# Reshaping a minibinder against a Shewanella CBS domain protein

The starting design is a 63-residue minibinder that rests its strands against a helix and nearby loops of a CBS domain-containing protein from Shewanella. Every structure and binding outcome here is computed, not measured.

Target sequence: MEIRVSEIMSTRVVTIDMDDRLTIVKEIFDSAPFHHLLVVENDSLQGVLSERDYLRTLSPHIGSIGETERDSDTLHRRAHQVMSRDPITIAPEADIKTAGQLMLAHDIGCLPVMTFSKIVGIITWKDLLRAFCHDELVPQQE

Starting binder: MRRWRTKLTDKNIIAFVDPSDEDAMVLFRAKGELHYVPIKEIKGNKATVEVDGEEYEIELEEL

A model of the two together, with the target as the first chain:
């Protein structure tokens, strides 16, 4: 029996605008359990901004001392300057095996779930793992 | 499924999550800090939330 994306996806989708600054991205990642944000323009999906993408934008020589001015410059960058464009998406009626295959094929951990052009959810590798750990998708071992 | 965005009548609200029957959440700024908190009640386009023992009423904008 195949489990569908809509059965395990999160409908708690956080969107930000393309022109939002990384200051708000930082606040969201610091304050809530999201690891991916969807970036929109006029409610149209434009990209995905992962916590990993955000962290890569920060200076690789980050220490707590002496980086205030560089942090300020980095945090003034806008979402569209950091996001991954042209995200791979999936339909809510697709099966989760397909979701996993897309994640592996494209080396990504997150798929926006779309009905036509409308964002209806997000599915992540953790959602797939959670379903697996509840025995809904336990792979058969030989 | 109804999707909502918080109105900017309270400048502390940045983004929101579609409420569900069980676990509607909102991303809400209070006292200078961003909080991810459950919605206690929705009446019309208004949601009630609680942060640190204080209740707030937030206007929602339907997407």

Binder L27 and L34 lean on I28 of the target helix, while binder Y36 covers target A32, P33 and F34. Salt bridges link binder R5, D23 and R29 to target D43, R12 and E27, respectively.

Each trial alters the incumbent, the best design so far. Residues below belong to the binder unless marked as the target's.

## Trial 1

Q: Does the R5K+D23Q+L27T variant hold the target more tightly?

A: Seemingly not; its predicted grip loosens greatly, and it cannot be placed reliably. Glutamine lacks the charge that paired with target R12, and threonine offers target I28 less nonpolar surface, but any of the three substitutions could be responsible.

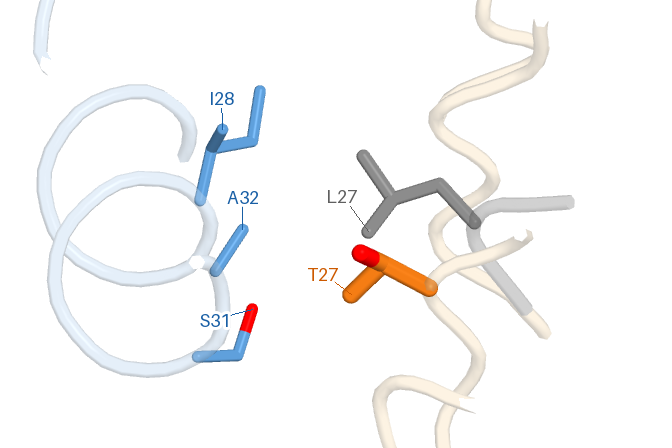
L27T beside target I28, S31 and A32, with the old side chain gray, the new one orange and target residues blue. Here and below, any dashes link polar atoms that lie close in one sampled model; the text counts only contacts that most of the models share.

## Trial 2

Q: True or false: M1Y+I14V+D23W weakens predicted binding.

A: True, and the binder's placement becomes uncertain. Only D23 had steady contacts, a salt bridge and hydrogen bond with target R12, so the bulky, neutral tryptophan is the likeliest cause.

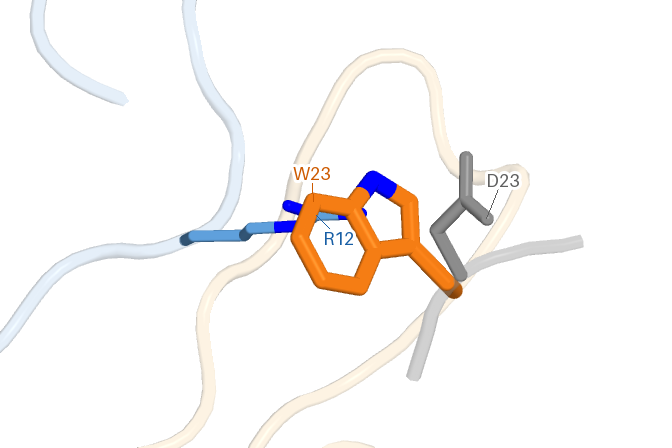
D23W near target R12, with the variant overlaid on the earlier pose.

## Trial 3

Q: Does M1Q+L34H make a better binder?

A: No, a far worse one is predicted, with no dependable docking arrangement. L34 lay against target E27 and I28, and the more polar histidine may suit that spot poorly.

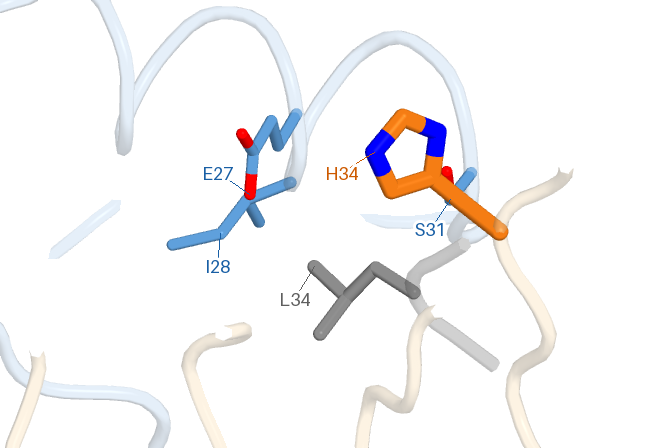
L34H beside target E27, I28 and S31.

## Trial 4

Q: Does M1D+A15G tighten the hold?

A: Seemingly not; the modelled grip stays similar. Position 1 still has no steady partner, and position 15 merely grazes target V13 instead of V14.

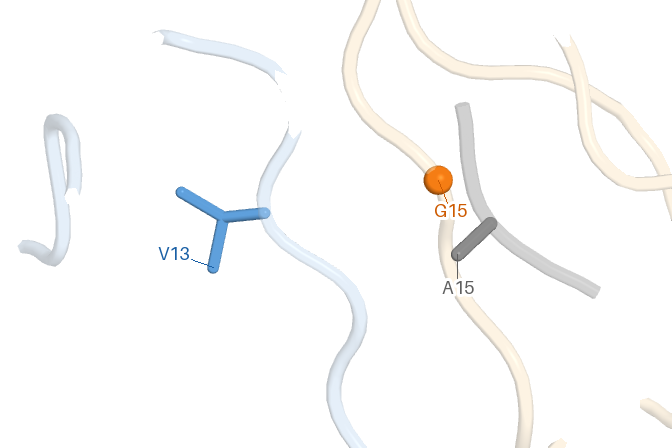
A15G near target V13, with the old binder overlaid on the new pose.

## Trial 5

Q: True or false: R3L+L8R makes a weaker binder.

A: False; predicted binding is far stronger, and this becomes the incumbent. R3 only brushed target V120, whereas leucine settles against target T11 and V120. In a loop, R8 forms a salt bridge with target D43, where L8 had no steady contact. Either gain could outweigh L34's lost backbone hydrogen bond to target S31.

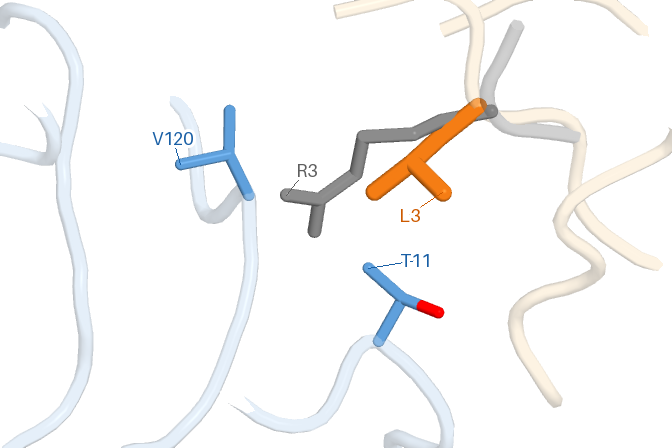
R3L beside target T11 and V120, with the old binder overlaid on the new pose.

## Trial 6

Q: Does I13Q+L63I improve the binder?

A: No, it is predicted to be worse. Position 13 still meets target I24, and position 63 keeps its backbone hydrogen bond to target K118. Elsewhere, L34 regains its bond to target S31, but L27 leaves target I28. Polar glutamine may sit poorly against the helix's isoleucines.

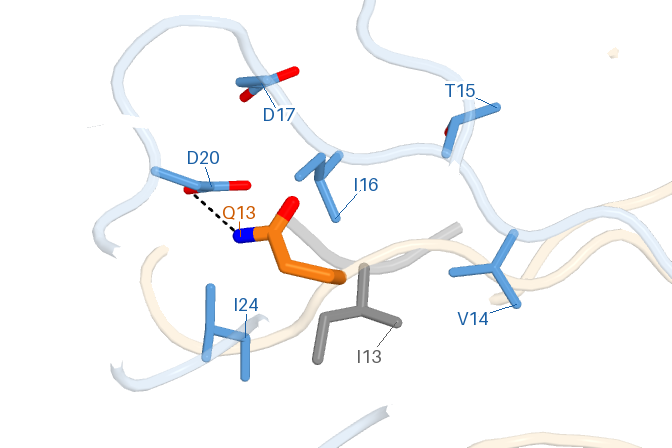
I13Q among target V14, T15, I16, D17, D20 and I24.

## Trial 7

Q: Does the F16M+M25F variant hold on more tightly?

A: Seemingly not; its computed grip loosens. Position 16 trades target T15 for V120, and F25 presses on target R12, which M25 only skimmed. D21 loses its salt bridge to that arginine, perhaps disturbed by the ring, and N12 parts from target D17.

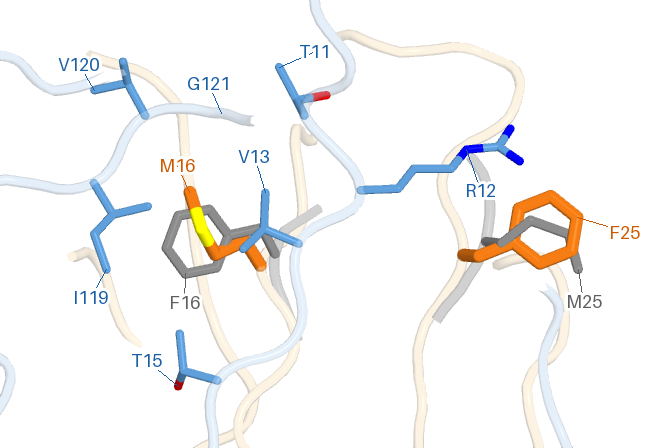
F16M+M25F near target R12, V13, T15, I119 and V120.

## Trial 8

Q: True or false: F16M+Y36G weakens binding.

A: True, greatly so in the prediction, which finds no trustworthy placement. Glycine removes the ring that covered target A32, P33 and F34 and may loosen its own strand, though F16M could contribute.

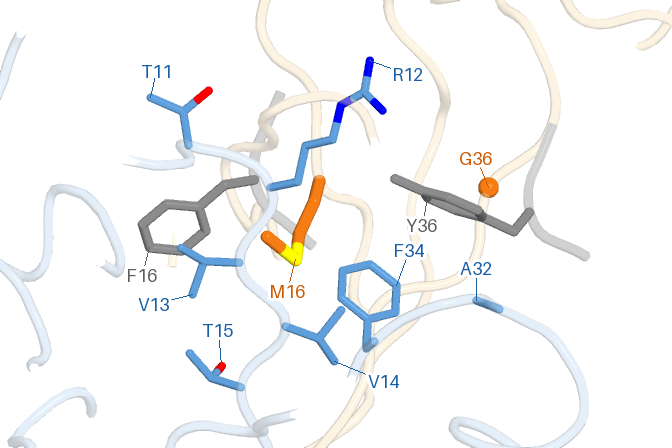
F16M+Y36G overlaid on the earlier pose, near target V13, T15, A32 and F34.

## Trial 9

Q: Does R5E+R8K+Y36P make a better binder?

A: No, a much worse one is predicted, and its position is unresolved. Glutamate would put a negative charge near acidic target D43, while proline removes both the aromatic ring and a strand's backbone hydrogen-bond donor. Either might suffice.

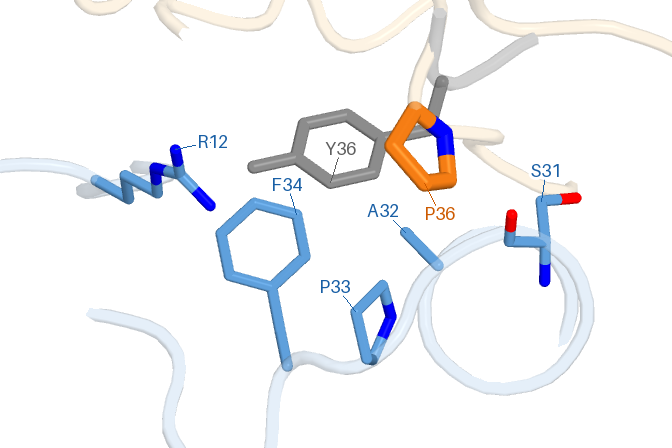
Y36P overlaid on the earlier pose, near target A32, P33 and F34.

## Trial 10

Q: Does I14V+L27A strengthen the grip?

A: Seemingly not; the modelled hold loosens. Position 14 keeps its backbone pairing with target T15, but alanine loses L27's contacts with target V14 and I28, probably leaving a nonpolar gap.

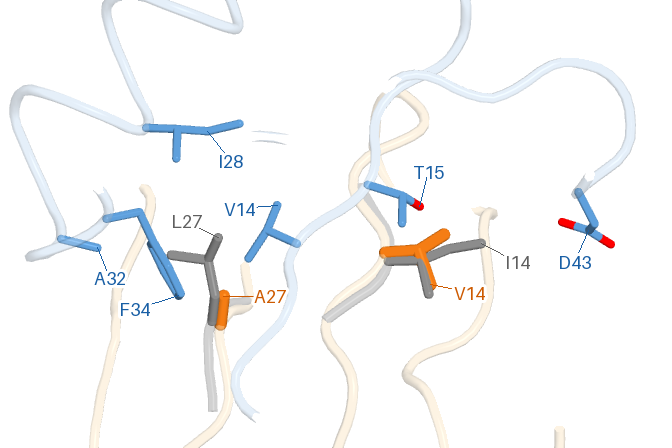
I14V+L27A near target V14, T15 and I28.

## Trial 11

Q: True or false: I14N+A15V makes a weaker binder.

A: False; predicted binding strengthens, and both substitutions join the incumbent. N14 keeps the backbone bond to target T15, and V15 only grazes target V13 and V14, as alanine did. Elsewhere, N12 leaves target D17, while R8 gains a salt bridge with target D20. That bridge may help; the local contacts explain little.

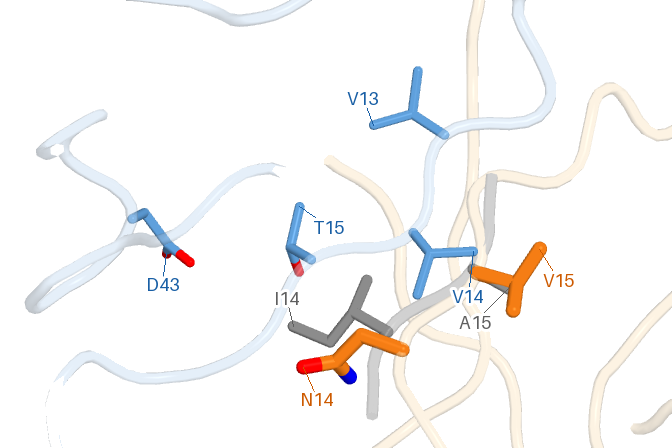
I14N+A15V near target V13, V14, T15 and D43.

## Trial 12

Q: Does L3R+N14I improve the binder?

A: No, it is predicted to be far worse. Arginine touches target V120 and hydrogen-bonds to its backbone but gives up target T11. R8 loses target D20 and F16 loses target T15, although L34 regains target S31. Together with trial 5, this suggests that position 3 prefers leucine, though neither trial isolates it.

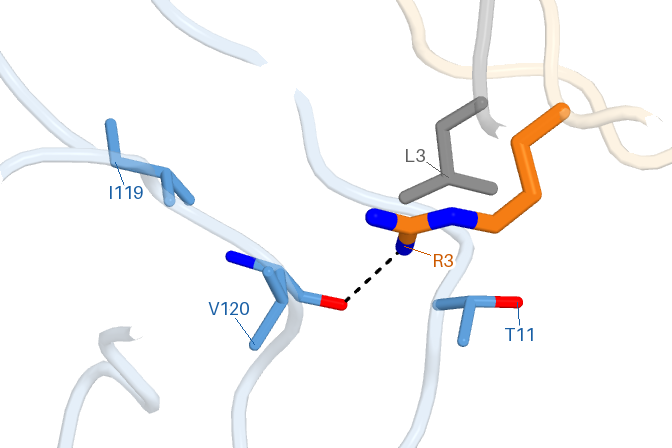
L3R beside target T11, I119 and V120.

## Trial 13

Q: Does the F16L+M25F variant hold on more tightly?

A: Seemingly not; its predicted grip loosens. L16 swaps target T15 for V120, and F25 again lies on target R12. Since D23 also gains a salt bridge to that arginine, the contacts offer no clear explanation. M25F, shared with trial 7, is a suspect.

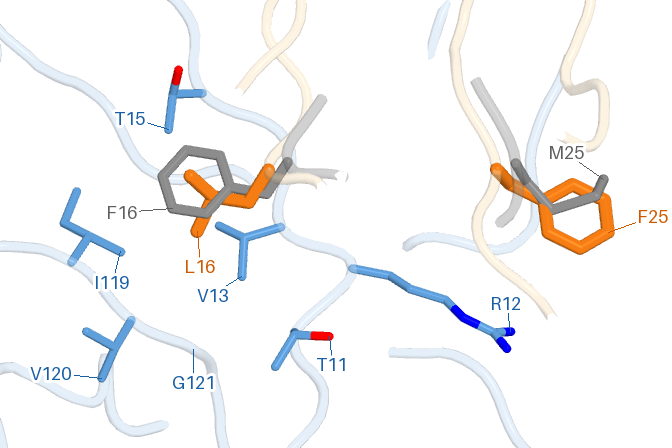
F16L+M25F near target R12, V13, T15, I119 and V120.

## Trial 14

Q: True or false: L3S+V15G+L27I weakens binding.

A: True; computed binding is far weaker. Small, polar serine abandons target T11 and V120, only brushing target K118. Next to the flexible new glycine, N14 loses its backbone pairing with target T15. These losses apparently outweigh new contacts from I27, N14 and M25 to target F34, D17 and R12, respectively.

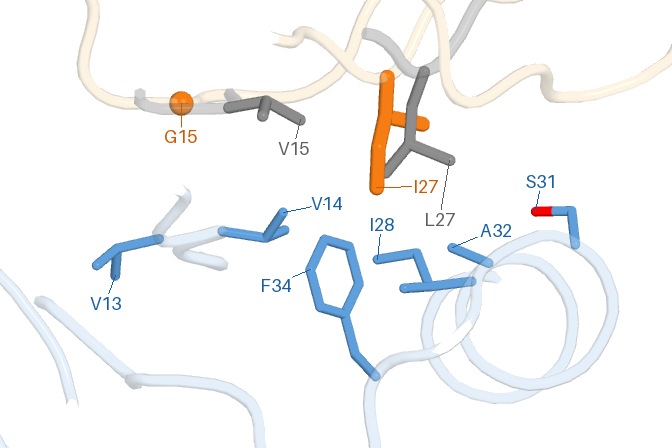
L27I+V15G near target V13, V14, I28 and F34.

## Trial 15

Q: Does I13L+L27F+L34I make a better binder?

A: No, the prediction is about the same, so the incumbent stays. L13 adds target I24 and the larger F27 reaches target A32 and F34, while I34 loses target I28. This region seems tolerant of exchanges among large nonpolar side chains.

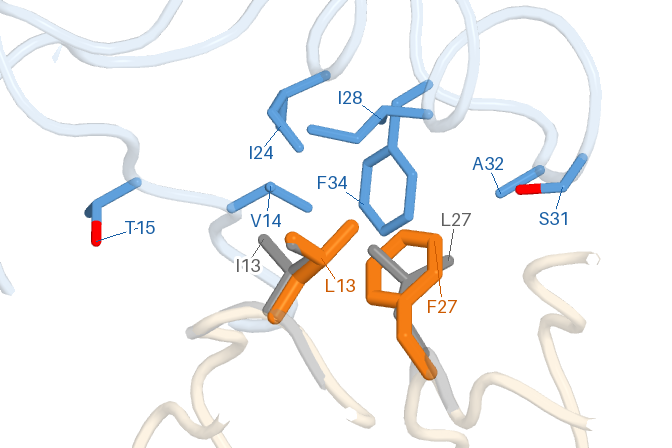
L27F+I13L near target V14, I24, I28, A32 and F34.

## Trial 16

Q: Does F16M+V17F+P19A tighten the hold?

A: Seemingly yes; predicted binding improves, making this the incumbent. Flexible methionine keeps target V13 and I119 and exchanges target T15 for T11 and V120. Target T11 also gains D18 and a light touch from F17, while losing L3. A19 has no steady contact. F16M also appeared in two losing variants, so the credit belongs to the combination.

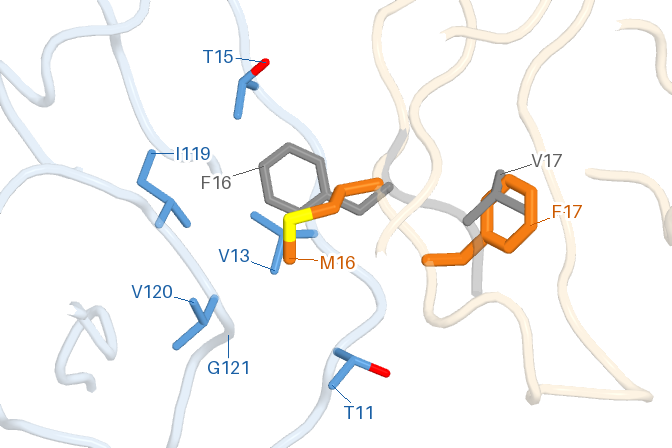
F16M+V17F near target T11, V13, I119 and V120.

## Trial 17

Q: True or false: M16F+A24S makes a weaker binder.

A: True, far weaker by prediction. Phenylalanine returns to target T15 at the expense of target T11 and V120. D18 also loses target T11, and D21 its salt bridge with target R12. Position 24 skims that arginine either way, so methionine seems preferable in this setting, although serine could act indirectly.

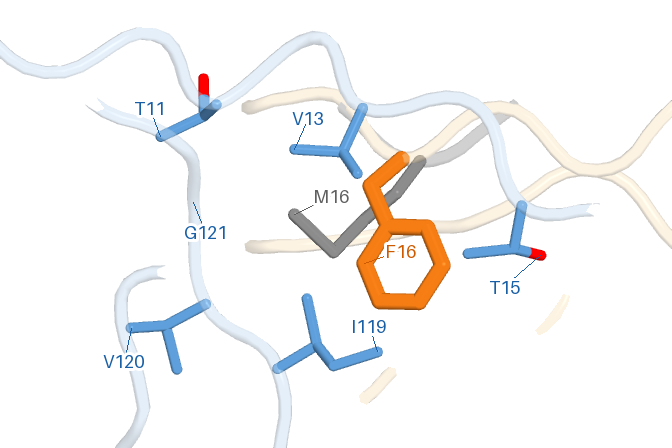
M16F near target T11, V13, T15, I119 and V120.

## The final design and what the target wants

The best design comes from trial 16. It carries R3L+L8R+I14N+A15V+F16M+V17F+P19A and is predicted to bind far better than the start, with a confidently modelled interface.

Final binder: MRLWRTKRTDKNINVMFDASDEDAMVLFRAKGELHYVPIKEIKGNKATVEVDGEEYEIELEEL

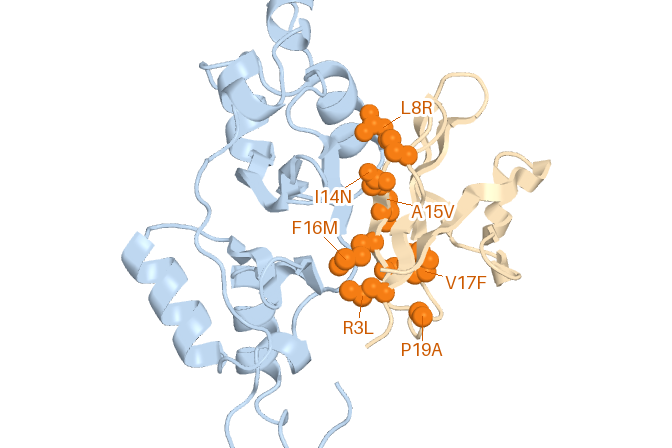
The final complex, with the target pale blue, the binder pale orange and side chains that differ from the start as orange spheres.

The predictions favor a binder strand whose positions 14 and 16 pair backbone to backbone with target T15 and V13. Beside it, they favor nonpolar side chains around target V120: leucine at 3 and, in the final setting, methionine at 16. Large nonpolar residues at 13, 27 and 34 cover target I28, and tyrosine at 36 covers target A32, P33 and F34.

Complementary charges complete the modelled interface: R5 meets target D43, R8 target D17 and D20, D21 target R12, and R29 target E27. D23 adds a hydrogen bond to target R12.

Because substitutions always came in groups, individual warnings are inferences. Still, the predictions argue against polar residues at 3, 13 or 34, small ones at 27, bulky aromatics at 23 or 25, an acid at 5, and glycine or proline at 36.